# Designing a minibinder against a MaoC-like protein

The target was a MaoC-like domain-containing protein from Alphaproteobacteria.

Target sequence: MQYSKMFFEDFKIGLVLKTESKKITKKEIISFAKNYDPQDFHIDEKKAKNGPFGTLVSSGFMTLGVSFTQFFETGVVKDTSMGAWGIDELRWTYPVYPDDELKSEVKVLEKKLSSKNPNKGTVRTLNTVTNQNNKVVMTWIANFLIKTKN

Starting minibinder, 94 residues: SVLEEVEELVADFLENHDKSDVPASKEVLRKARSLVPEDGPGSLTDEEINQNARLIEAIIVARSAVRIGDPGGLREALEDLRDKAREFAEERAQ

In silico complex, binder last:
Amino acid sequence: MQYSKMFFEDFKIGLVLKTESKKITKKEIISFAKNYDPQDFHIDEKKAKNGPFGTLVSSGFMTLGVSFTQFFETGVVKDTSMGAWGIDELRWTYPVYPDDELKSEVKVLEKKLSSKNPNKGTVRTLNTVTNQNNKVVMTWIANFLIKTKN
Amino acid sequence: SVLEEVEELVADFLENHDKSDVPASKEVLRKARSLVPEDGPGSLTDEEINQNARLIEAIIVARSAVRIGDPGGLREALEDLRDKAREFAEERAQ
């Protein structure tokens, strides 16, 4: 999907943005986990066989980074993002395996202009990540700070 | 089944309650959410886990409609939740 840059005013409640798909490689899974989530079932295939998932799986923190990256790569917050103040209701609902293809759907739930600073507002989005079989692997709510046009 | 309970709860609210009644709307959504288990190791199949995630999505949309004072949006979200609960209950029964 190709989208244009959006200011706070452009995010209509109920708007749905869809991202491109990304293949999750074994190399990425292991590399991320060695730095940020060094549990055996994210690093070592042999140990993962006897682990809680029965095979190597991605760290949920990697999946979160992928989901944000997918949203950012749509271009909608290019130069309009002022960061975020939090994440609500993050749930890792299904494992992510090597060679899974993940895509995100981003739905605008709410928006609220800053009462103290009218040049920005919060856009709350429900982010749903699905795999190649349309199973939901993660959901999360982002509280993005976005510039206004004014 | 749990999903039939969700369907009945939401259908009753849709028929009998004012969608601008914020306390009642919050309560029906709290009850619906409590009936849909979160993931954990154990008893749910992969399909049940996925269906529960979809129900939770619908509940999140409904909660946002309540938060922003949008009774029309709440009605739409509750109809979606009811329909999903009915559909998934039927799928589990087969």

The site lay across the target's strands and neighboring loops. Target residues L126, T128, V136 and I141 formed a largely nonpolar middle, with R91, T93, Y94 and K135 toward one end and L109 and E110 toward the other. The binder laid helix 3 along this surface.

Every structure and binding outcome described here was computed rather than measured. Each variant was made from, and compared with, the reference, meaning the best design up to that point.

## 1. A53S

The change was A53S, and the binder's predicted hold on the target was neither tighter nor looser. In helix 3, A53 had rested against target T93 and V136. Serine, only a hydroxyl larger, kept the V136 contact and lost T93 at no evident cost. The starting design remained the reference.

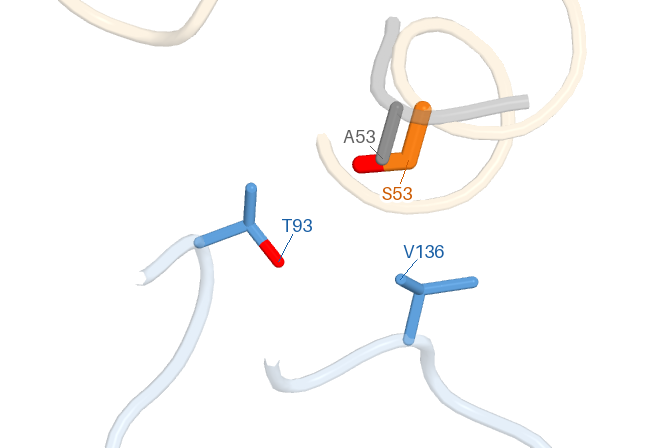
A53S, with the old side chain in gray, the new one in orange, and target T93 and V136 in blue. These views use one predicted model apiece and draw its polar contacts as dashes; some don't hold up in repeat predictions, and the text doesn't count them.

## 2. D46E and E57A

D46E and E57A, when placed in the reference, left predicted binding where it was. Both lay in helix 3. E46 preserved the aspartate's packing and hydrogen bond with target Y94. E57 had touched target L126 and T128 and hydrogen-bonded to the latter, whereas alanine only grazed L126. The glutamate at 57 therefore seemed dispensable, although the mutations could have offset each other. Neither was kept.

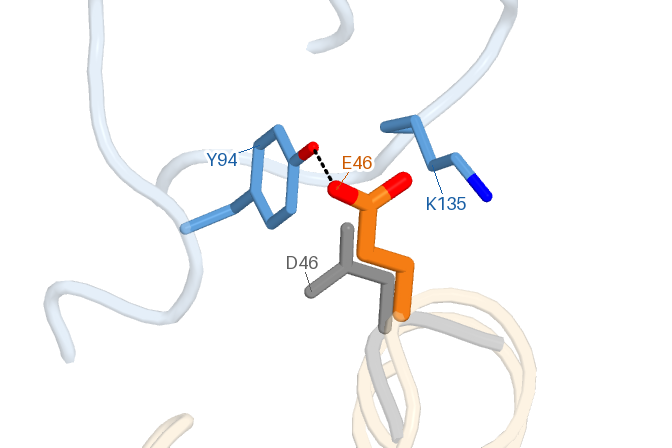
D46E beside target Y94 and K135.

## 3. R54F and S64L

With R54F and S64L, predicted binding suffered badly. In helix 3, R54 had lain against target V136 and hydrogen-bonded to the N134 backbone, while S64 had touched target L109 and hydrogen-bonded to E110. The variant could not be placed reliably on the target. Neither nonpolar replacement could supply those hydrogen bonds, a plausible cause, but their effects could not be separated. Both were dropped.

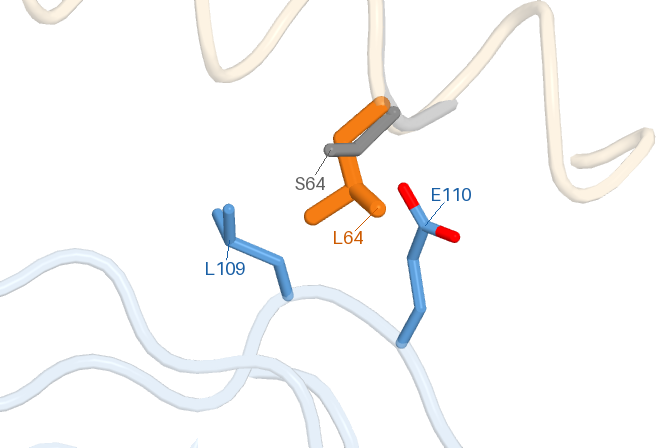
S64L near target L109 and E110, with the variant laid onto the earlier design's pose.

## 4. E57Y

In terms of predicted binding, E57Y was a step backward from the reference. The glutamate's contacts with target L126 and T128 gave way to an uncertain binding arrangement. Since alanine had been tolerated here in variant 2, the bulky ring was a likelier cause than the loss of charge. E57 stayed.

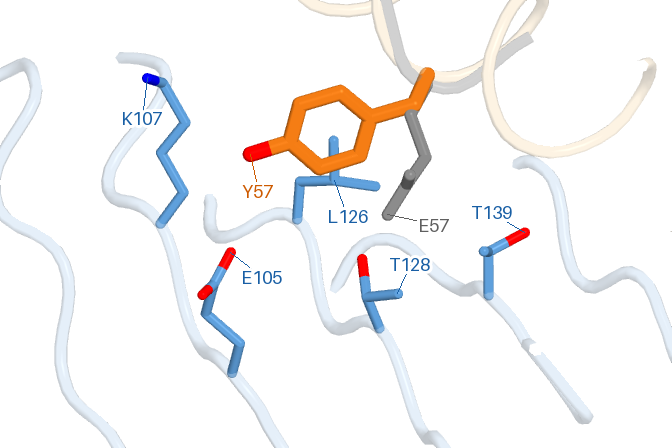
E57Y among target E105, K107, L126, T128 and T139.

## 5. I60H and V61Y

The changes were I60H and V61Y, and the modelled hold on the target was far looser. In helix 3, I60 had nestled against target L126 and I141, and V61 against K107. No dependable pose emerged for the variant. A polar histidine may have suited the hydrophobic patch poorly, or tyrosine may have been too large. The pair was discarded.

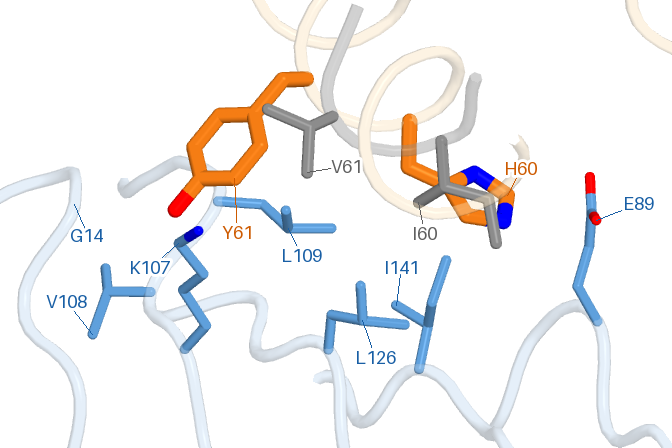
I60H and V61Y with nearby target residues, including K107, L109, L126 and I141.

## 6. R67Y

Placing R67Y in the reference shifted predicted binding very unfavorably. R67, late in helix 3, had formed a salt bridge with target E110, despite lying near the like-charged target R124. With tyrosine, the binder's placement became uncertain. The salt bridge was probably worth more than any relief from repulsion, and arginine was retained.

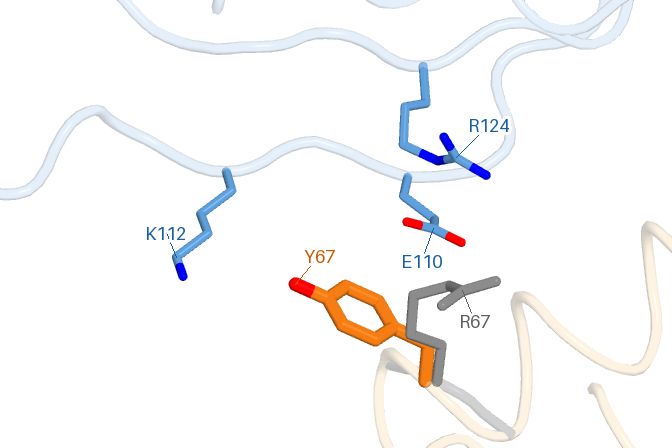
R67Y beside target E110, K112 and R124.

## 7. I60V and R67Y

As for I60V with R67Y, computed binding suffered greatly. Valine offered one carbon fewer to target L126 and I141, tyrosine could form no salt bridge with E110, and the model found no trustworthy pose. Because R67Y alone had already caused a large loss, this variant revealed little about valine. Neither mutation was kept.

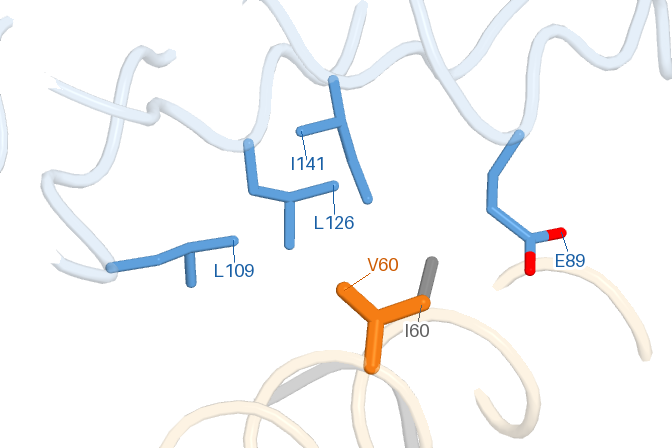
I60V among target E89, L109, L126 and I141.

## 8. A53F

For predicted binding, A53F was a large step backward. Alanine had fitted against target T93 and V136, but with phenylalanine the binder had no well-defined position. Together with the tolerated serine, this suggested that the helix ran close to the target here, leaving room only for a small side chain. A53 stayed.

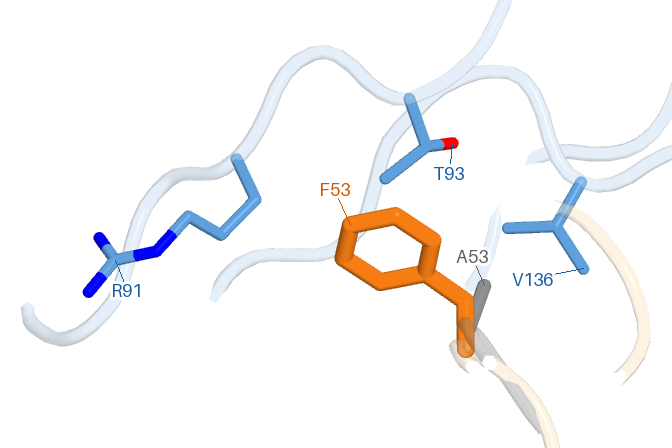
A53F beside target R91, T93 and V136.

## 9. N50Q

The change was N50Q, and the predicted hold on the target was tighter. In helix 3, N50 had touched target K135 and hydrogen-bonded to the V136 backbone. Glutamine kept both interactions, added packing against V136 and made a hydrogen bond to the target T93 backbone. Its extra methylene apparently let the amide bridge a strand and a loop.

Elsewhere, binder E57 gained contact with target T139, while binder D46 lost its hydrogen bond to Y94 and binder A53 its contact with V136. This variant became the reference.

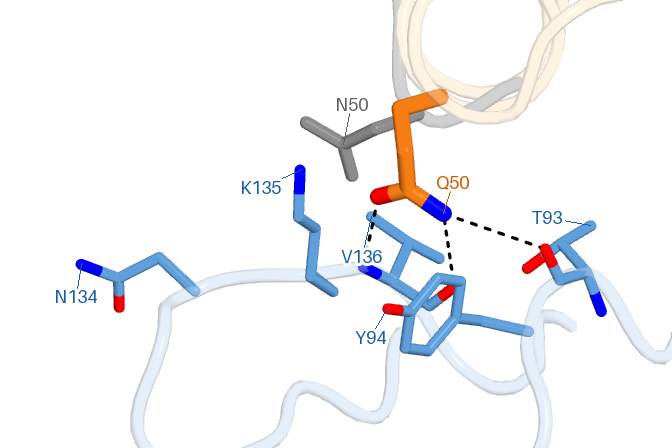
N50Q among target T93, Y94, N134, K135 and V136.

## 10. E38L

E38L, introduced into the new reference, left predicted binding unchanged. From a binder loop, E38 had formed a salt bridge with target R91. Leucine still leaned on R91 and also reached T93, while binder E57 lost contact with target T139. New packing may have compensated for the missing charge pair. E38L was not carried forward.

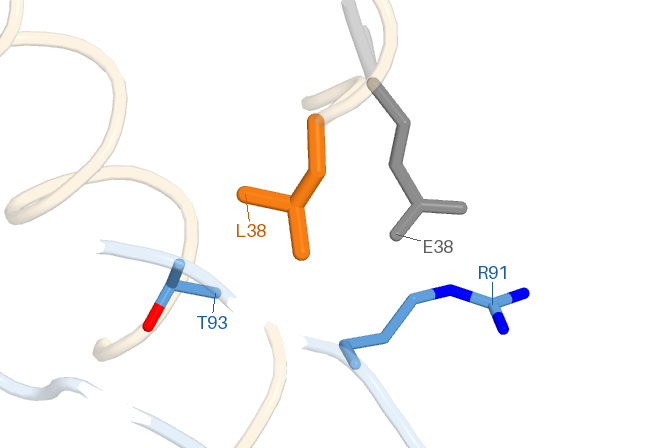
E38L beside target R91 and T93.

## 11. E57N

With E57N, predicted binding improved. Glutamate had contacted target L126, T128 and T139. Asparagine kept just the packing against L126 and the hydrogen bond to T128, and binder R54 regained its hydrogen bond to the target N134 backbone.

A compact, neutral amide may have satisfied T128 without holding a charge beside a nonpolar surface. That reading also fitted alanine, which removed both charge and bond with no apparent net effect, and tyrosine, which added bulk. E57N joined N50Q in the reference.

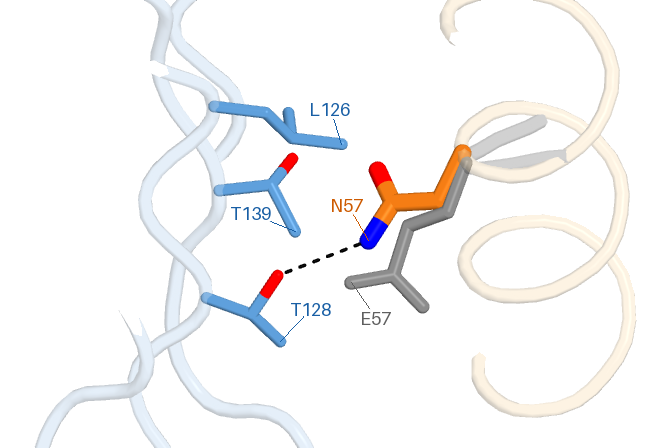
E57N beside target L126, T128 and T139.

## 12. D46N and I49S

In terms of modelled binding, D46N with I49S was an improvement over the reference. D46 had by then only brushed target Y94, whereas asparagine settled against both Y94 and P95. A turn along helix 3, serine replaced isoleucine's packing against target T93 with a hydrogen bond to its backbone.

Binder Q50 now bonded to T93 backbone to backbone, in place of its earlier bond, and touched Y94. Binder A53 recovered its contact with V136. The helix seemed to sit more snugly against the target loop, though neither mutation could be credited alone. Both entered the reference.

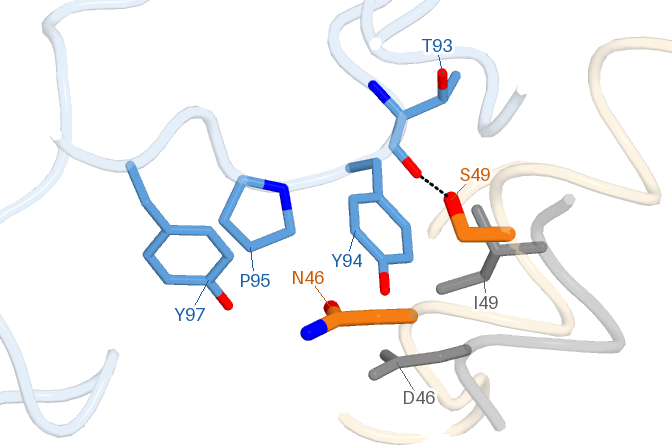
D46N and I49S beside target T93, Y94, P95 and Y97.

## 13. K19L

The change was K19L, and the computed hold was neither tighter nor looser. In this binder loop, neither lysine nor leucine made lasting contact with the target, which probably explained the indifference. The reference stood.

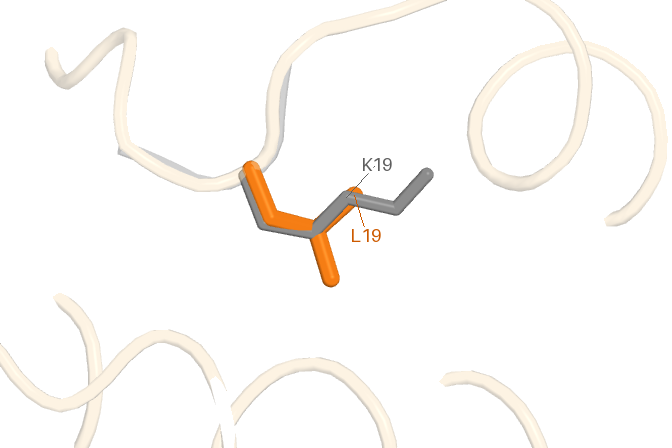
K19L, with no target residue close enough to be drawn.

## 14. S49G

S49G, when placed in the reference, shifted predicted binding sharply for the worse. Glycine lost serine's hydrogen bond to the target T93 backbone. Binder N46 also parted from P95, and Q50 lost its Y94 contact and its backbone bond to T93. New contacts from binder P41 to target W92 and Y94 did not make up the difference. The hydroxyl may have anchored this region, and glycine may also have loosened the helix. S49 was retained.

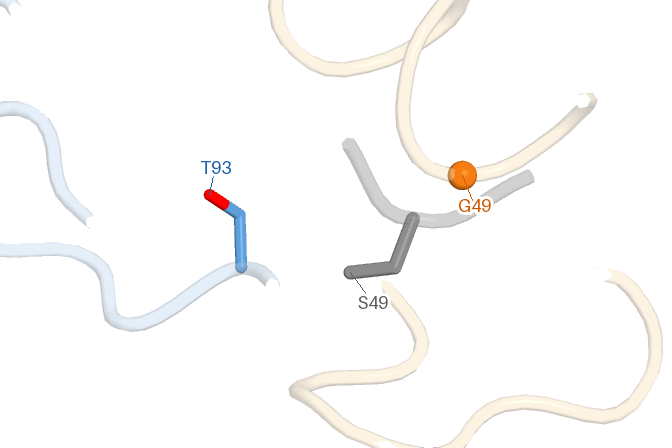
S49G beside target T93.

## 15. S49L

In the case of S49L, predicted binding suffered heavily. Leucine only skimmed target T93, and its side chain could not replace the hydrogen bond. Leucine favors helices, so the shared failure of glycine and leucine pointed toward the missing hydroxyl more than helix stability. This was also consistent with the gain when isoleucine was replaced in variant 12. Serine again stayed.

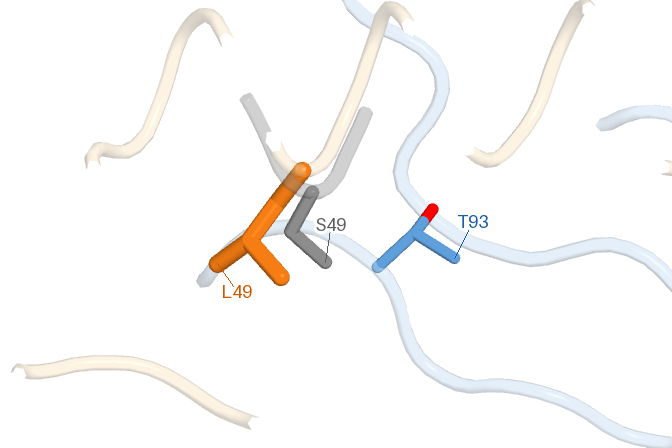
S49L beside target T93.

## 16. E47K

In predicted binding, E47K was a major step backward from the reference. E47, in helix 3, had formed a salt bridge with target K135, while lysine found no stable partner. The contacts of binder N46 with P95 and of binder Q50 with T93 and Y94 disappeared too. Turning attraction into repulsion probably unseated this end of the helix. The mutation was dropped.

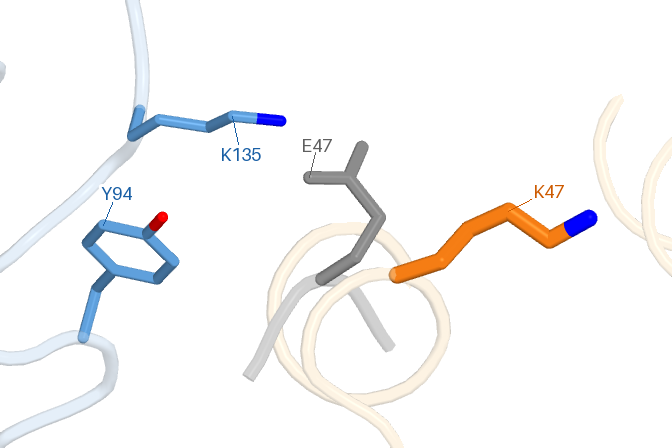
E47K beside target Y94 and K135.

## 17. R54E

The change was R54E, and the predicted hold on the target was much looser. Glutamate still touched target V136 but lost arginine's hydrogen bond to the N134 backbone, and binder A53 slipped away from V136. Arginine can donate a hydrogen bond to a backbone carbonyl and a carboxylate cannot, which likely contributed to the loss. R54 was retained.

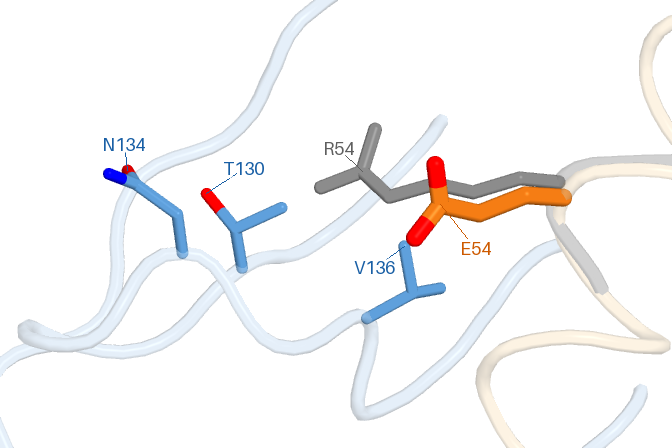
R54E beside target T130, N134 and V136.

## The final design

The best design was variant 12, carrying D46N, I49S, N50Q and E57N. Its predicted binding was far better than that of the starting design, and its interface was modelled with confidence.

Final sequence: SVLEEVEELVADFLENHDKSDVPASKEVLRKARSLVPEDGPGSLTNEESQQNARLINAIIVARSAVRIGDPGGLREALEDLRDKAREFAEERAQ

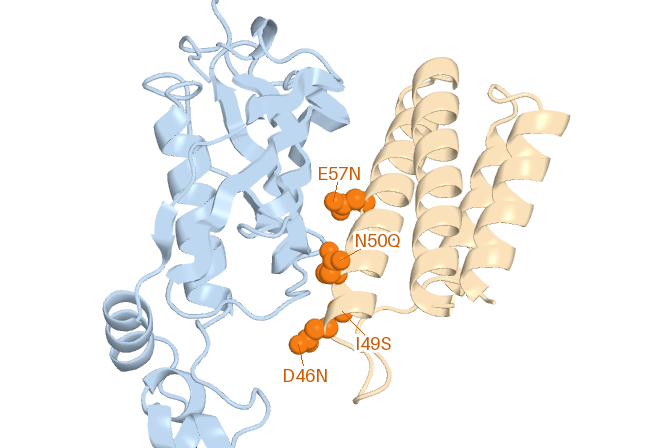
The whole final complex, with the target in pale blue, the binder in pale orange, and side chains that differ from the start as orange spheres.

## What this target wants from a binder

The predictions favored a helix carrying neutral polar side chains beside the target's T93 to P95 loop. Binder S49 and Q50 hydrogen-bonded to the target backbone, with N46 packed alongside. Farther along, they favored a small residue at 53, a hydrogen-bond donor such as arginine at 54, and a compact amide at 57 facing target T128.

Complementary charges were favored at both ends, with binder E47 opposite target K135 and binder R67 opposite target E110. Between them, nonpolar I60 and V61 and small, polar S64 appeared worth preserving, although each was changed only in a double mutant. Binder loop positions 19 and 38 tolerated leucine.

The predictions argued against aromatic rings at 53, 57 or 67, charge reversal at 47 or 54, and removal of the hydroxyl at 49.